User: A surface that mixes greasy side chains, charges and glycine-rich strands poses a chemical problem: how can a binder cover the nonpolar parts without stranding polar groups away from water? The target is an RNase H type-1 domain-containing protein from Prevotellaceae, possibly just one domain of it, and the binder is an 84-residue minibinder.

Target: MIKKFLFNEFGVCKNPDKTEIGSGIPHIEISTAYVRGKWTYGVTYMLADRGGAFGTNLSNTNWFKTQEDAIEHALNWVKHWLNVQIEQERNRNSSVCKSAAKILKEIENLLPKKRYVQLELFDF

Starting binder: MEERVRRALENIKDPMEFARALGLVLSQDPAALAPFSPDLRAAVRALKKRYGGKPGEPVDFDFPEVIRIYLERGVDPREILRFQ

Modelled complex:
Amino acid sequence: MIKKFLFNEFGVCKNPDKTEIGSGIPHIEISTAYVRGKWTYGVTYMLADRGGAFGTNLSNTNWFKTQEDAIEHALNWVKHWLNVQIEQERNRNSSVCKSAAKILKEIENLLPKKRYVQLELFDF
Amino acid sequence: MEERVRRALENIKDPMEFARALGLVLSQDPAALAPFSPDLRAAVRALKKRYGGKPGEPVDFDFPEVIRIYLERGVDPREILRFQ
């Protein structure tokens, strides 16, 4: 059963479900919540002295039928962001590039692969 | 980096919690910030001007710069944790 998600006065989920990738630095946290039959996500991330976030918020525009779809979308977003950081980095041996590469490997291990196989079968 | 900024960064026990709160604050409609003190609201407005922020869109931060903006306005950076 899906737990009851609580939101503060700003519309931010107080008790989201969390998926953690890494710890300390680098670290990515995907947060998900369920409201009125749909899931949304937020993400928080740290990479060296850079970081960023957006919330698991009632005002979000991206909503999904399943938690797994929300998590997959978030993982792909972070994967894209990490690749951008690597492409912008001049020193490929920098801590930024090394940290991003480490986290990318973990993300790729979390992305579902069985859906692509099923889609390929239907495309015949 | 200023010594004040360095010490403030060292006093943040949970950098991920801080980053989360900061991103949430910057994604808010200005009217939602009314419960905050005038100094905190001014700091948030400065951060929005510097970094932008829209619901559902991430905002990338330089943490030393964020801390400096708060300290210049006499604001304890930890006050944004109330968004959690």
């Amino acid at each position: 059963m899906i737990k009851k998600f609580l939101f503060n006065e700003f519309g931010v989920c107080k008790n989201p479900d969390k998926t953690e990738i890494g710890s300390g630095i680098p670290h990515i946290e995907i947060s998900t919540a369920y409201v009125r039959g749909k899931w949304t996500y937020g993400v928080t991330y740290m990479l060296a002295d850079r970081g960023g976030a957006f919330g698991t918020n009632l005002s979000n525009t991206n909503w999904f039928k399943t938690q797994e779809d929300a998590i997959e979308h978030a993982l792909n977003w972070v994967k894209h962001w990490l690749n951008v950081q690597i492409e912008q980095e001049r020193n490929r041996n920098s801590s930024v590039c090394k940290s991003a590469a480490k986290i990318l490997k973990e993300i790729e291990n979390l992305l579902p692969k069985k859906r692509y196989v099923q889609l390929e079968l239907f495309d015949f | 980096m200023e010594e004040r900024v360095r010490r403030a960064l060292e006093n943040i026990k949970d950098p991920m919690e801080f980053a989360r709160a900061l991103g949430l604050v910057l994604s808010q409609d200005p009217a939602a910030l009314a419960p905050f003190s005038p100094d905190l609201r001014a700091a948030v407005r400065a951060l929005k001007k510097r970094y932008g922020g829209k619901p559902g869109e991430p905002v990338d931060f330089d943490f030393p710069e964020v801390i400096r903006i708060y300290l210049e306005r006499g604001v304890d950076p930890r006050e944004i944790l109330r968004f959690q």

Advisor: It needs to match both shape and polarity. All structures and binding effects here are model predictions, and experiments might show otherwise. The starting binder has no reliable placement on the target, so its contacts are unknown.

User: What happens with the binder edits R20M in helix 2, A32L in helix 3, and D60N and F61W in the strand?

Advisor: This candidate ranks lower than the start. It also lacks a reliable placement, so contacts cannot explain the result.

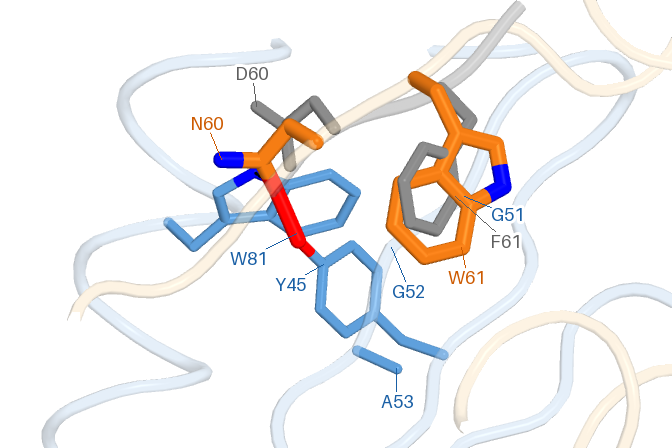
F61W and D60N beside target Tyr45, Gly51, Gly52, Ala53 and Trp81, with old side chains gray, new ones orange and target residues blue. These views use one predicted model apiece and draw its polar contacts as dashes; the discussion ignores those that don't recur across predictions.

User: What about F61E alone, trading an aromatic ring for a carboxylate?

Advisor: It comes out behind in the prediction. Neither version docks convincingly, leaving the cause open.

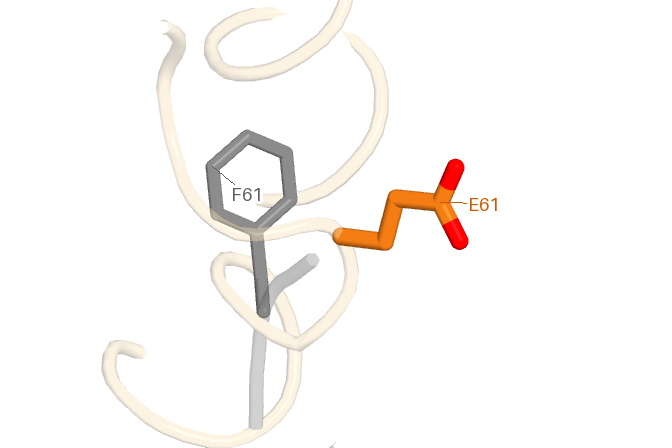
F61E, with the old binder laid onto the new pose and no target residue near enough to draw.

User: And L24A, which shortens a side chain in helix 2?

Advisor: The edit is predicted to impair binding. Nonpolar surface is removed, but no dependable pose shows whether that matters.

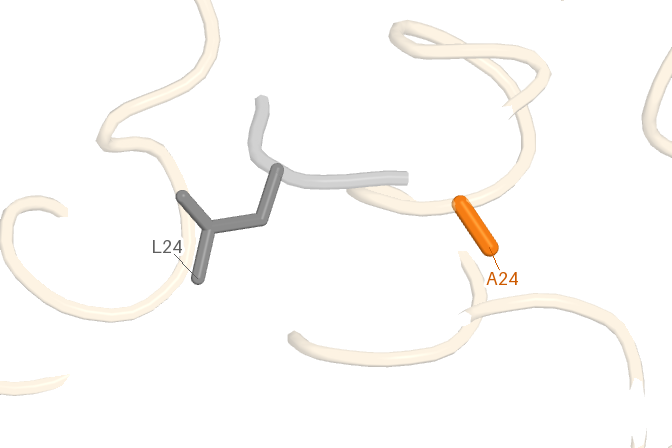
L24A, with the old binder overlaid on the new pose and no target residue within drawing range.

User: How does R20I fare, swapping a positive charge for a branched hydrocarbon?

Advisor: It ranks lower, again with no trustworthy contacts to interpret. The start remains the running best.

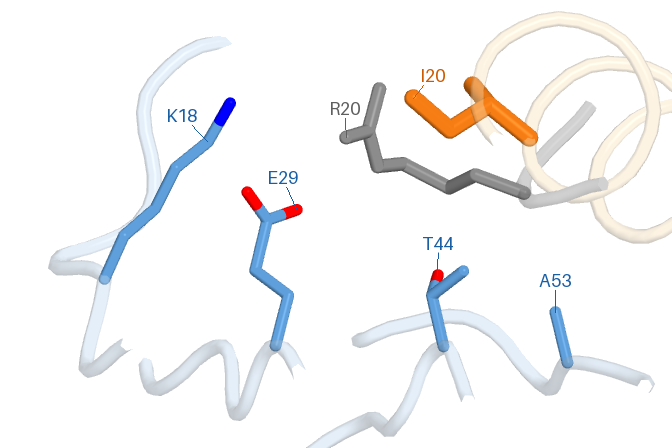
R20I with target Lys18, Glu29, Thr44 and Ala53.

User: What does F63M do in helix 5, where the phenylalanine has no known partners?

Advisor: It comes out ahead in the prediction and becomes the running best. The binder now has a credible pose: Met63 rests against target Met46 and Asp49 and makes a backbone hydrogen bond with Asp49. A flexible chain may fit where a rigid ring cannot, letting the backbones meet.

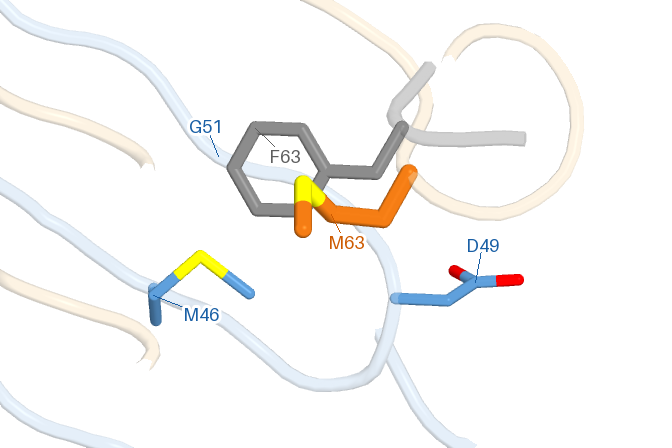
F63M with target Met46, Asp49 and Gly51.

User: What if G23A, V59Y, D60I and P64L are added together?

Advisor: Beforehand, binder Gly23 grazes target Ala53, and Val59 makes a backbone hydrogen bond to that same residue. Binder Asp60 lightly touches target Tyr45, Gly51, Gly52, Trp81 and Gln85, while Pro64 lies on target Asp49. The candidate ranks far lower and loses its defined pose. Disturbed strand pairing is plausible, but no single edit can be blamed.

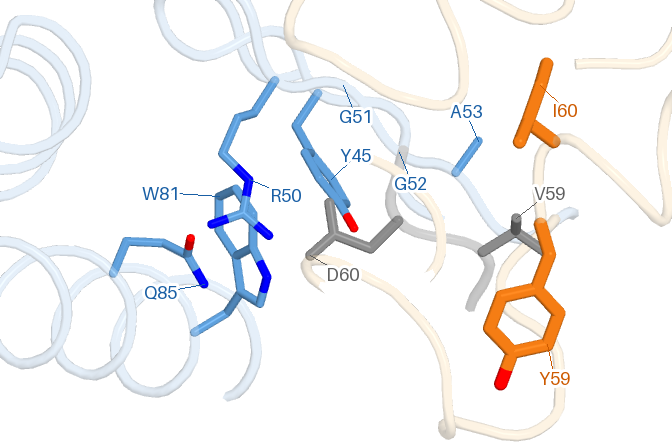
D60I and V59Y, laid onto the earlier pose, with target Tyr45, Arg50, Gly51, Gly52, Ala53, Trp81 and Gln85.

User: Binder Met16, in helix 2, lies across target His27, Ile28, Glu29, Thr44, Tyr45 and Met46. What does M16I do?

Advisor: It is predicted to improve binding and is carried forward. Ile16 keeps those partners except Ile28, while binder Pro15 gains packing on target Ile25 and binder Arg20 on target Thr44. The more compact side chain may let the helix settle against the target's strands.

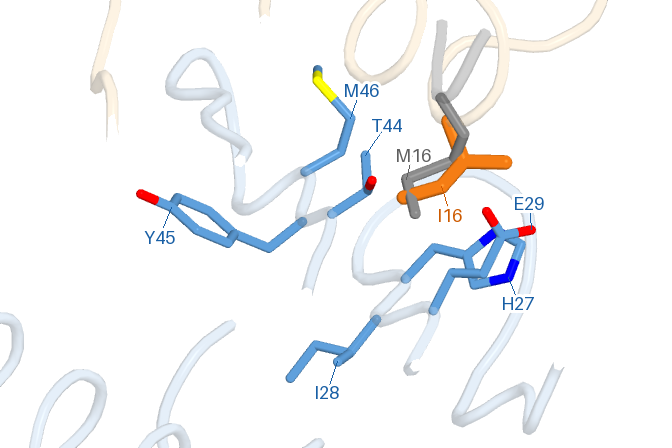
M16I with target His27, Ile28, Glu29, Thr44, Tyr45 and Met46.

User: Next door, binder Pro15 sits on target Ile25 and Met46. How about P15A?

Advisor: That candidate ranks lower. Alanine reaches the same partners, so the contacts alone do not explain it. Proline's ring may fit them better or steady the start of the helix.

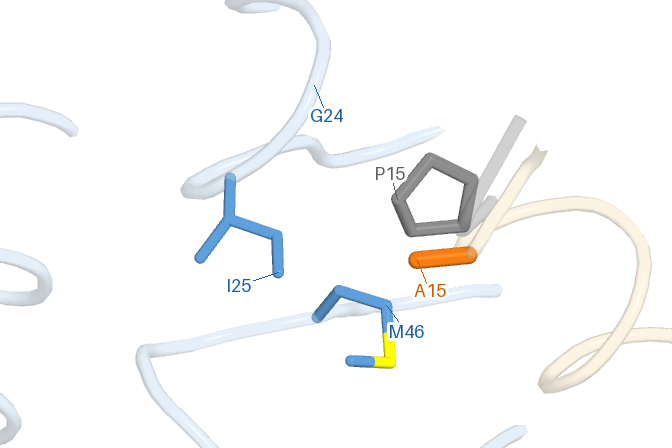
P15A with target Gly24, Ile25 and Met46.

User: What about I16V with F61L?

Advisor: Binder Ile16 covers target His27, Glu29, Thr44, Tyr45 and Met46. Binder Phe61 lies on target Gly51 and Gly52, with a backbone hydrogen bond to Gly51. The pair comes out far behind in the prediction, and no reliable pose survives. Both edits shrink nonpolar side chains and could leave gaps, though their effects cannot be separated.

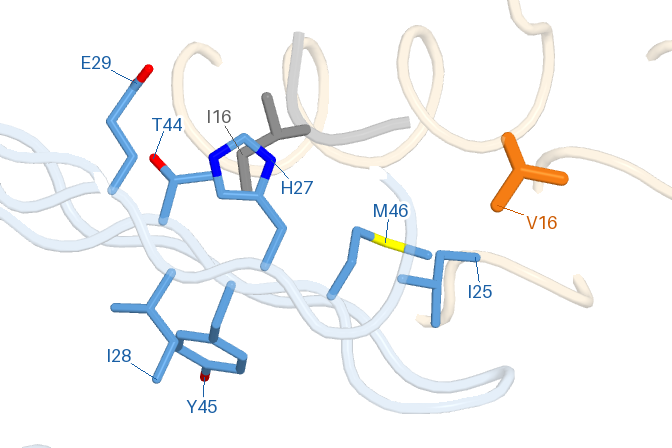
I16V, laid onto the earlier pose, with target Ile25, His27, Ile28, Glu29, Thr44, Tyr45 and Met46.

User: And P15I with V59Y, where the proline contacts target Ile25 and Met46 and the valine pairs with target Ala53's backbone?

Advisor: Predicted binding is greatly impaired, and the placement becomes uncertain. Both candidates containing V59Y lose their pose, suggesting that tyrosine may crowd the strand, but it is never tested alone.

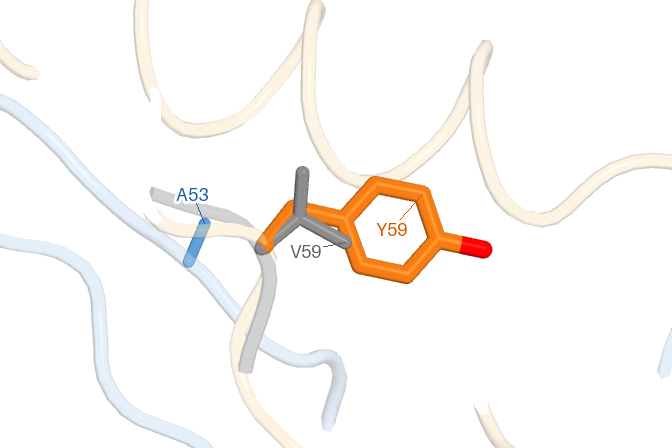
V59Y with target Ala53.

User: How do R20A, L24R, G56N and E57P fare together?

Advisor: Binder Arg20 forms a salt bridge with target Glu29, leans on Thr44 and sits near the like-charged Lys18. Binder Leu24 contacts target Val12. In a binder loop, Gly56 brushes target Phe54 and Asn60, and Glu57 brushes target Ala53 and Phe54. The candidate ranks far lower, with no dependable pose. Losing the salt bridge, charging a nonpolar contact or restricting the loop could each contribute.

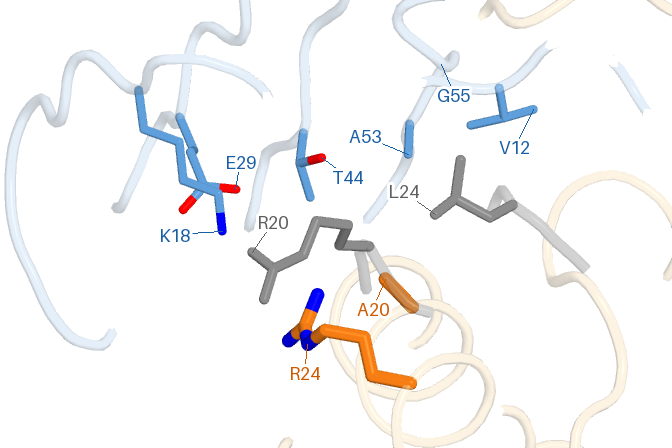
R20A and L24R, laid onto the earlier pose, with target Val12, Lys18, Glu29, Thr44, Ala53 and Gly55.

User: Binder Ala8, in helix 1, has no steady partner, and loop residue Gln28 rests on target Phe10. What follows from A8I with Q28G?

Advisor: They come out behind in the prediction. Neither new residue holds a steady contact, and binder Asp60 stops packing on target Tyr45. The lost packing might matter, but neither edit is isolated.

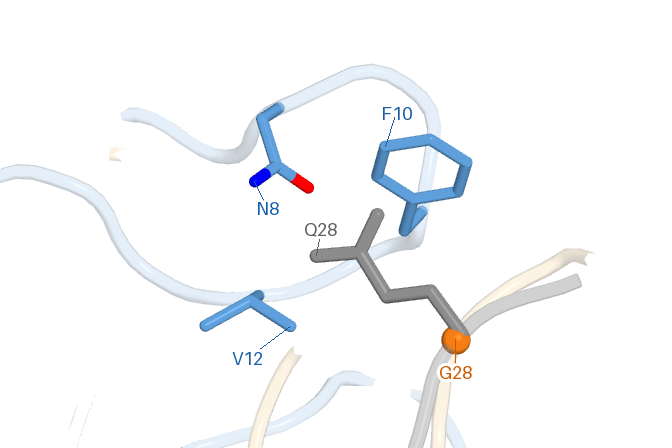
Q28G with target Asn8, Phe10 and Val12.

User: What about L9F with G23A? Binder Leu9, in helix 1, has no lasting target contact, and Gly23 only skims target Ala53.

Advisor: This candidate ranks higher and becomes the running best. Phe9 reaches target Ile25 and Asp49, and Ala23 packs on target Ala53. The added nonpolar surface probably outweighs the packing lost between binder Ala19 and target Met46, and between binder Arg20 and target Thr44. The credit belongs to the pair.

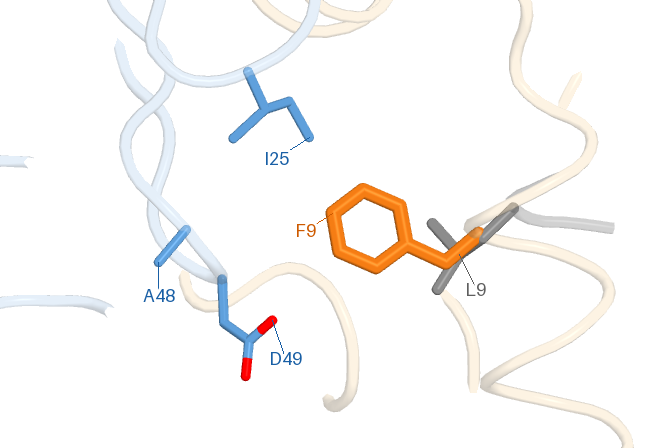
L9F with target Ile25, Ala48 and Asp49.

User: Binder Asp60 now hydrogen-bonds to target Tyr45 and Trp81 and packs on Tyr45. What does D60L do?

Advisor: It is predicted to impair binding severely, and the pose is no longer reliable. Leucine is similar in size but its side chain accepts no hydrogen bonds, so these aromatic residues seem to need a polar partner. That also fits the earlier candidates containing D60I and, more tentatively, the uncharged D60N, though both carry other edits.

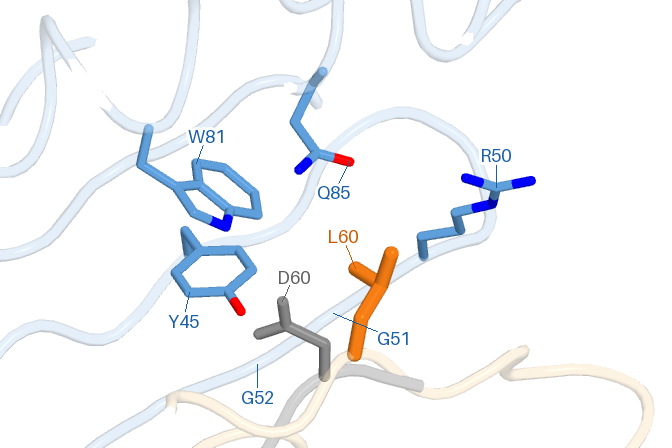
D60L with target Tyr45, Arg50, Gly51, Gly52, Trp81 and Gln85.

User: What happens with I12L, A19V, Q28G and P30K?

Advisor: Binder Ile12, in a loop, and Pro30, in helix 3, have no steady partners. Binder Ala19 grazes target Thr44, Tyr45, Met46, Gly52 and Ala53, and Gln28 rests on target Phe10. The candidate comes out ahead in the prediction, and all four edits are kept.

Val19 packs on target Thr44, Gly51 and Gly52, plausibly filling space above the glycines, though its effect is not isolated. Gly28 just brushes target Asn8 and Phe10, so Q28G can evidently be tolerated, while Leu12 and Lys30 make no steady contact. Binder Ile16 gains target Ile28, binder Pro55 gains target Phe10, and binder Asp29 nears the like-charged target Glu9. Binder Ala23, Pro58 and Asp60 lose packing on target Ala53, Trp77 and Tyr45, respectively.

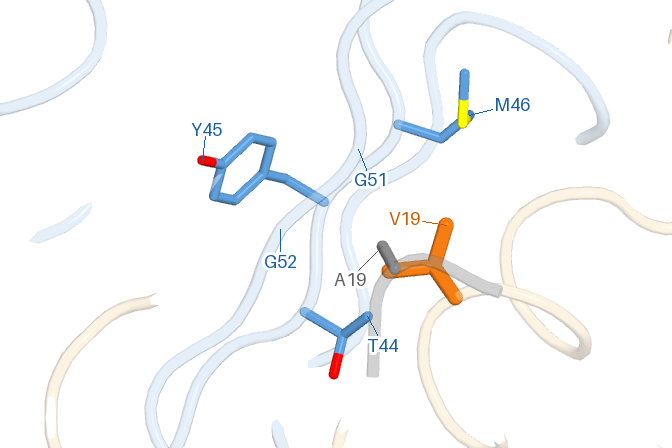
A19V with target Thr44, Tyr45, Met46, Gly51 and Gly52.

User: Binder Ala42, in helix 4, has no steady partner, while loop residue Pro55 lies on target Phe10. How about A42E with P55I?

Advisor: The pair ranks lower. Neither new residue holds a target contact, and binder Phe9 loses target Ile25. Binder Pro58 and Phe61 gain packing on target Trp77 and Gly52, respectively, apparently too little to compensate.

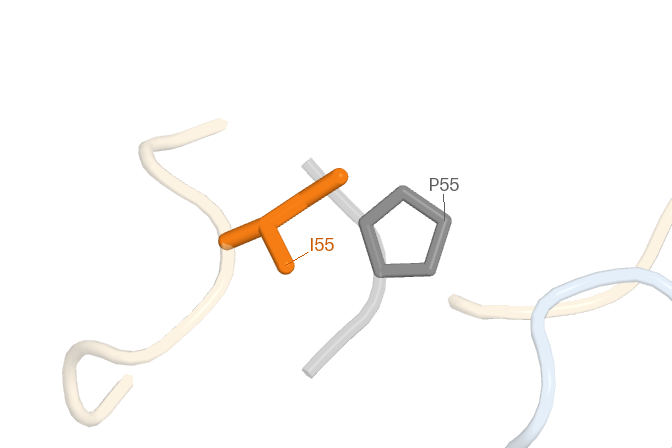
P55I, with the old binder laid onto the new pose and no target residue close enough to draw.

User: And P55I alone, replacing that same proline on target Phe10?

Advisor: It comes out behind in the prediction. Ile55 does reach Phe10 here, and the same gains at binder Pro58 and Phe61 appear, but binder Asp29 loses its packing on Phe10. Since both P55I candidates rank lower, proline may matter for shaping the loop as well as for touching the ring.

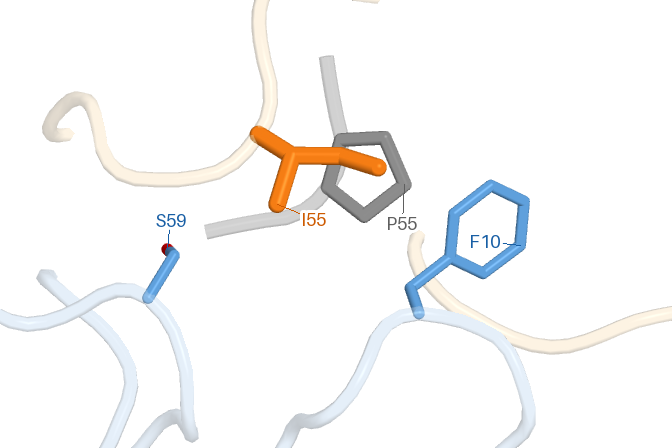
P55I with target Phe10 and Ser59.

User: Which design is best overall, and what does this target want?

Advisor: The best carries L9F, I12L, M16I, A19V, G23A, Q28G, P30K and F63M. It ranks far higher than the start and has a confidently predicted interface.

Final binder: MEERVRRAFENLKDPIEFVRALALVLSGDKAALAPFSPDLRAAVRALKKRYGGKPGEPVDFDMPEVIRIYLERGVDPREILRFQ

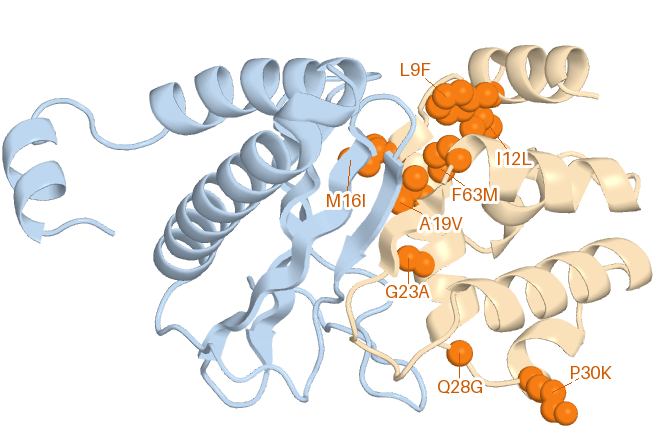
The whole final complex, with the target pale blue, the binder pale orange and side chains that differ from the start as orange spheres.

The predictions favor a binder strand paired with the target's backbone, with binder Val59 bonded to target Ala53, Phe61 to Gly51, and the nearby flexible Met63 to Asp49. Alongside, they favor closely fitted nonpolar side chains: binder Phe9 and Pro15 on target Ile25 and Met46, Ile16 across the strands bearing target His27 and Thr44, and Val19 over target Gly51 and Gly52. Binder Pro55 is preferred against target Phe10. The support for Phe9 and Val19 comes only from combined edits.

The favored polar anchors are binder Asp60, which finally hydrogen-bonds to target Tyr45 and forms a salt bridge with Arg50, and binder Arg20, which pairs with target Glu29.

The predictions argue against a nonpolar side chain at binder position 60, replacing the prolines at 15 or 55, and removing Arg20 or Leu24. With less certainty, they also disfavor tyrosine at 59 and shrinking positions 16 and 61 together.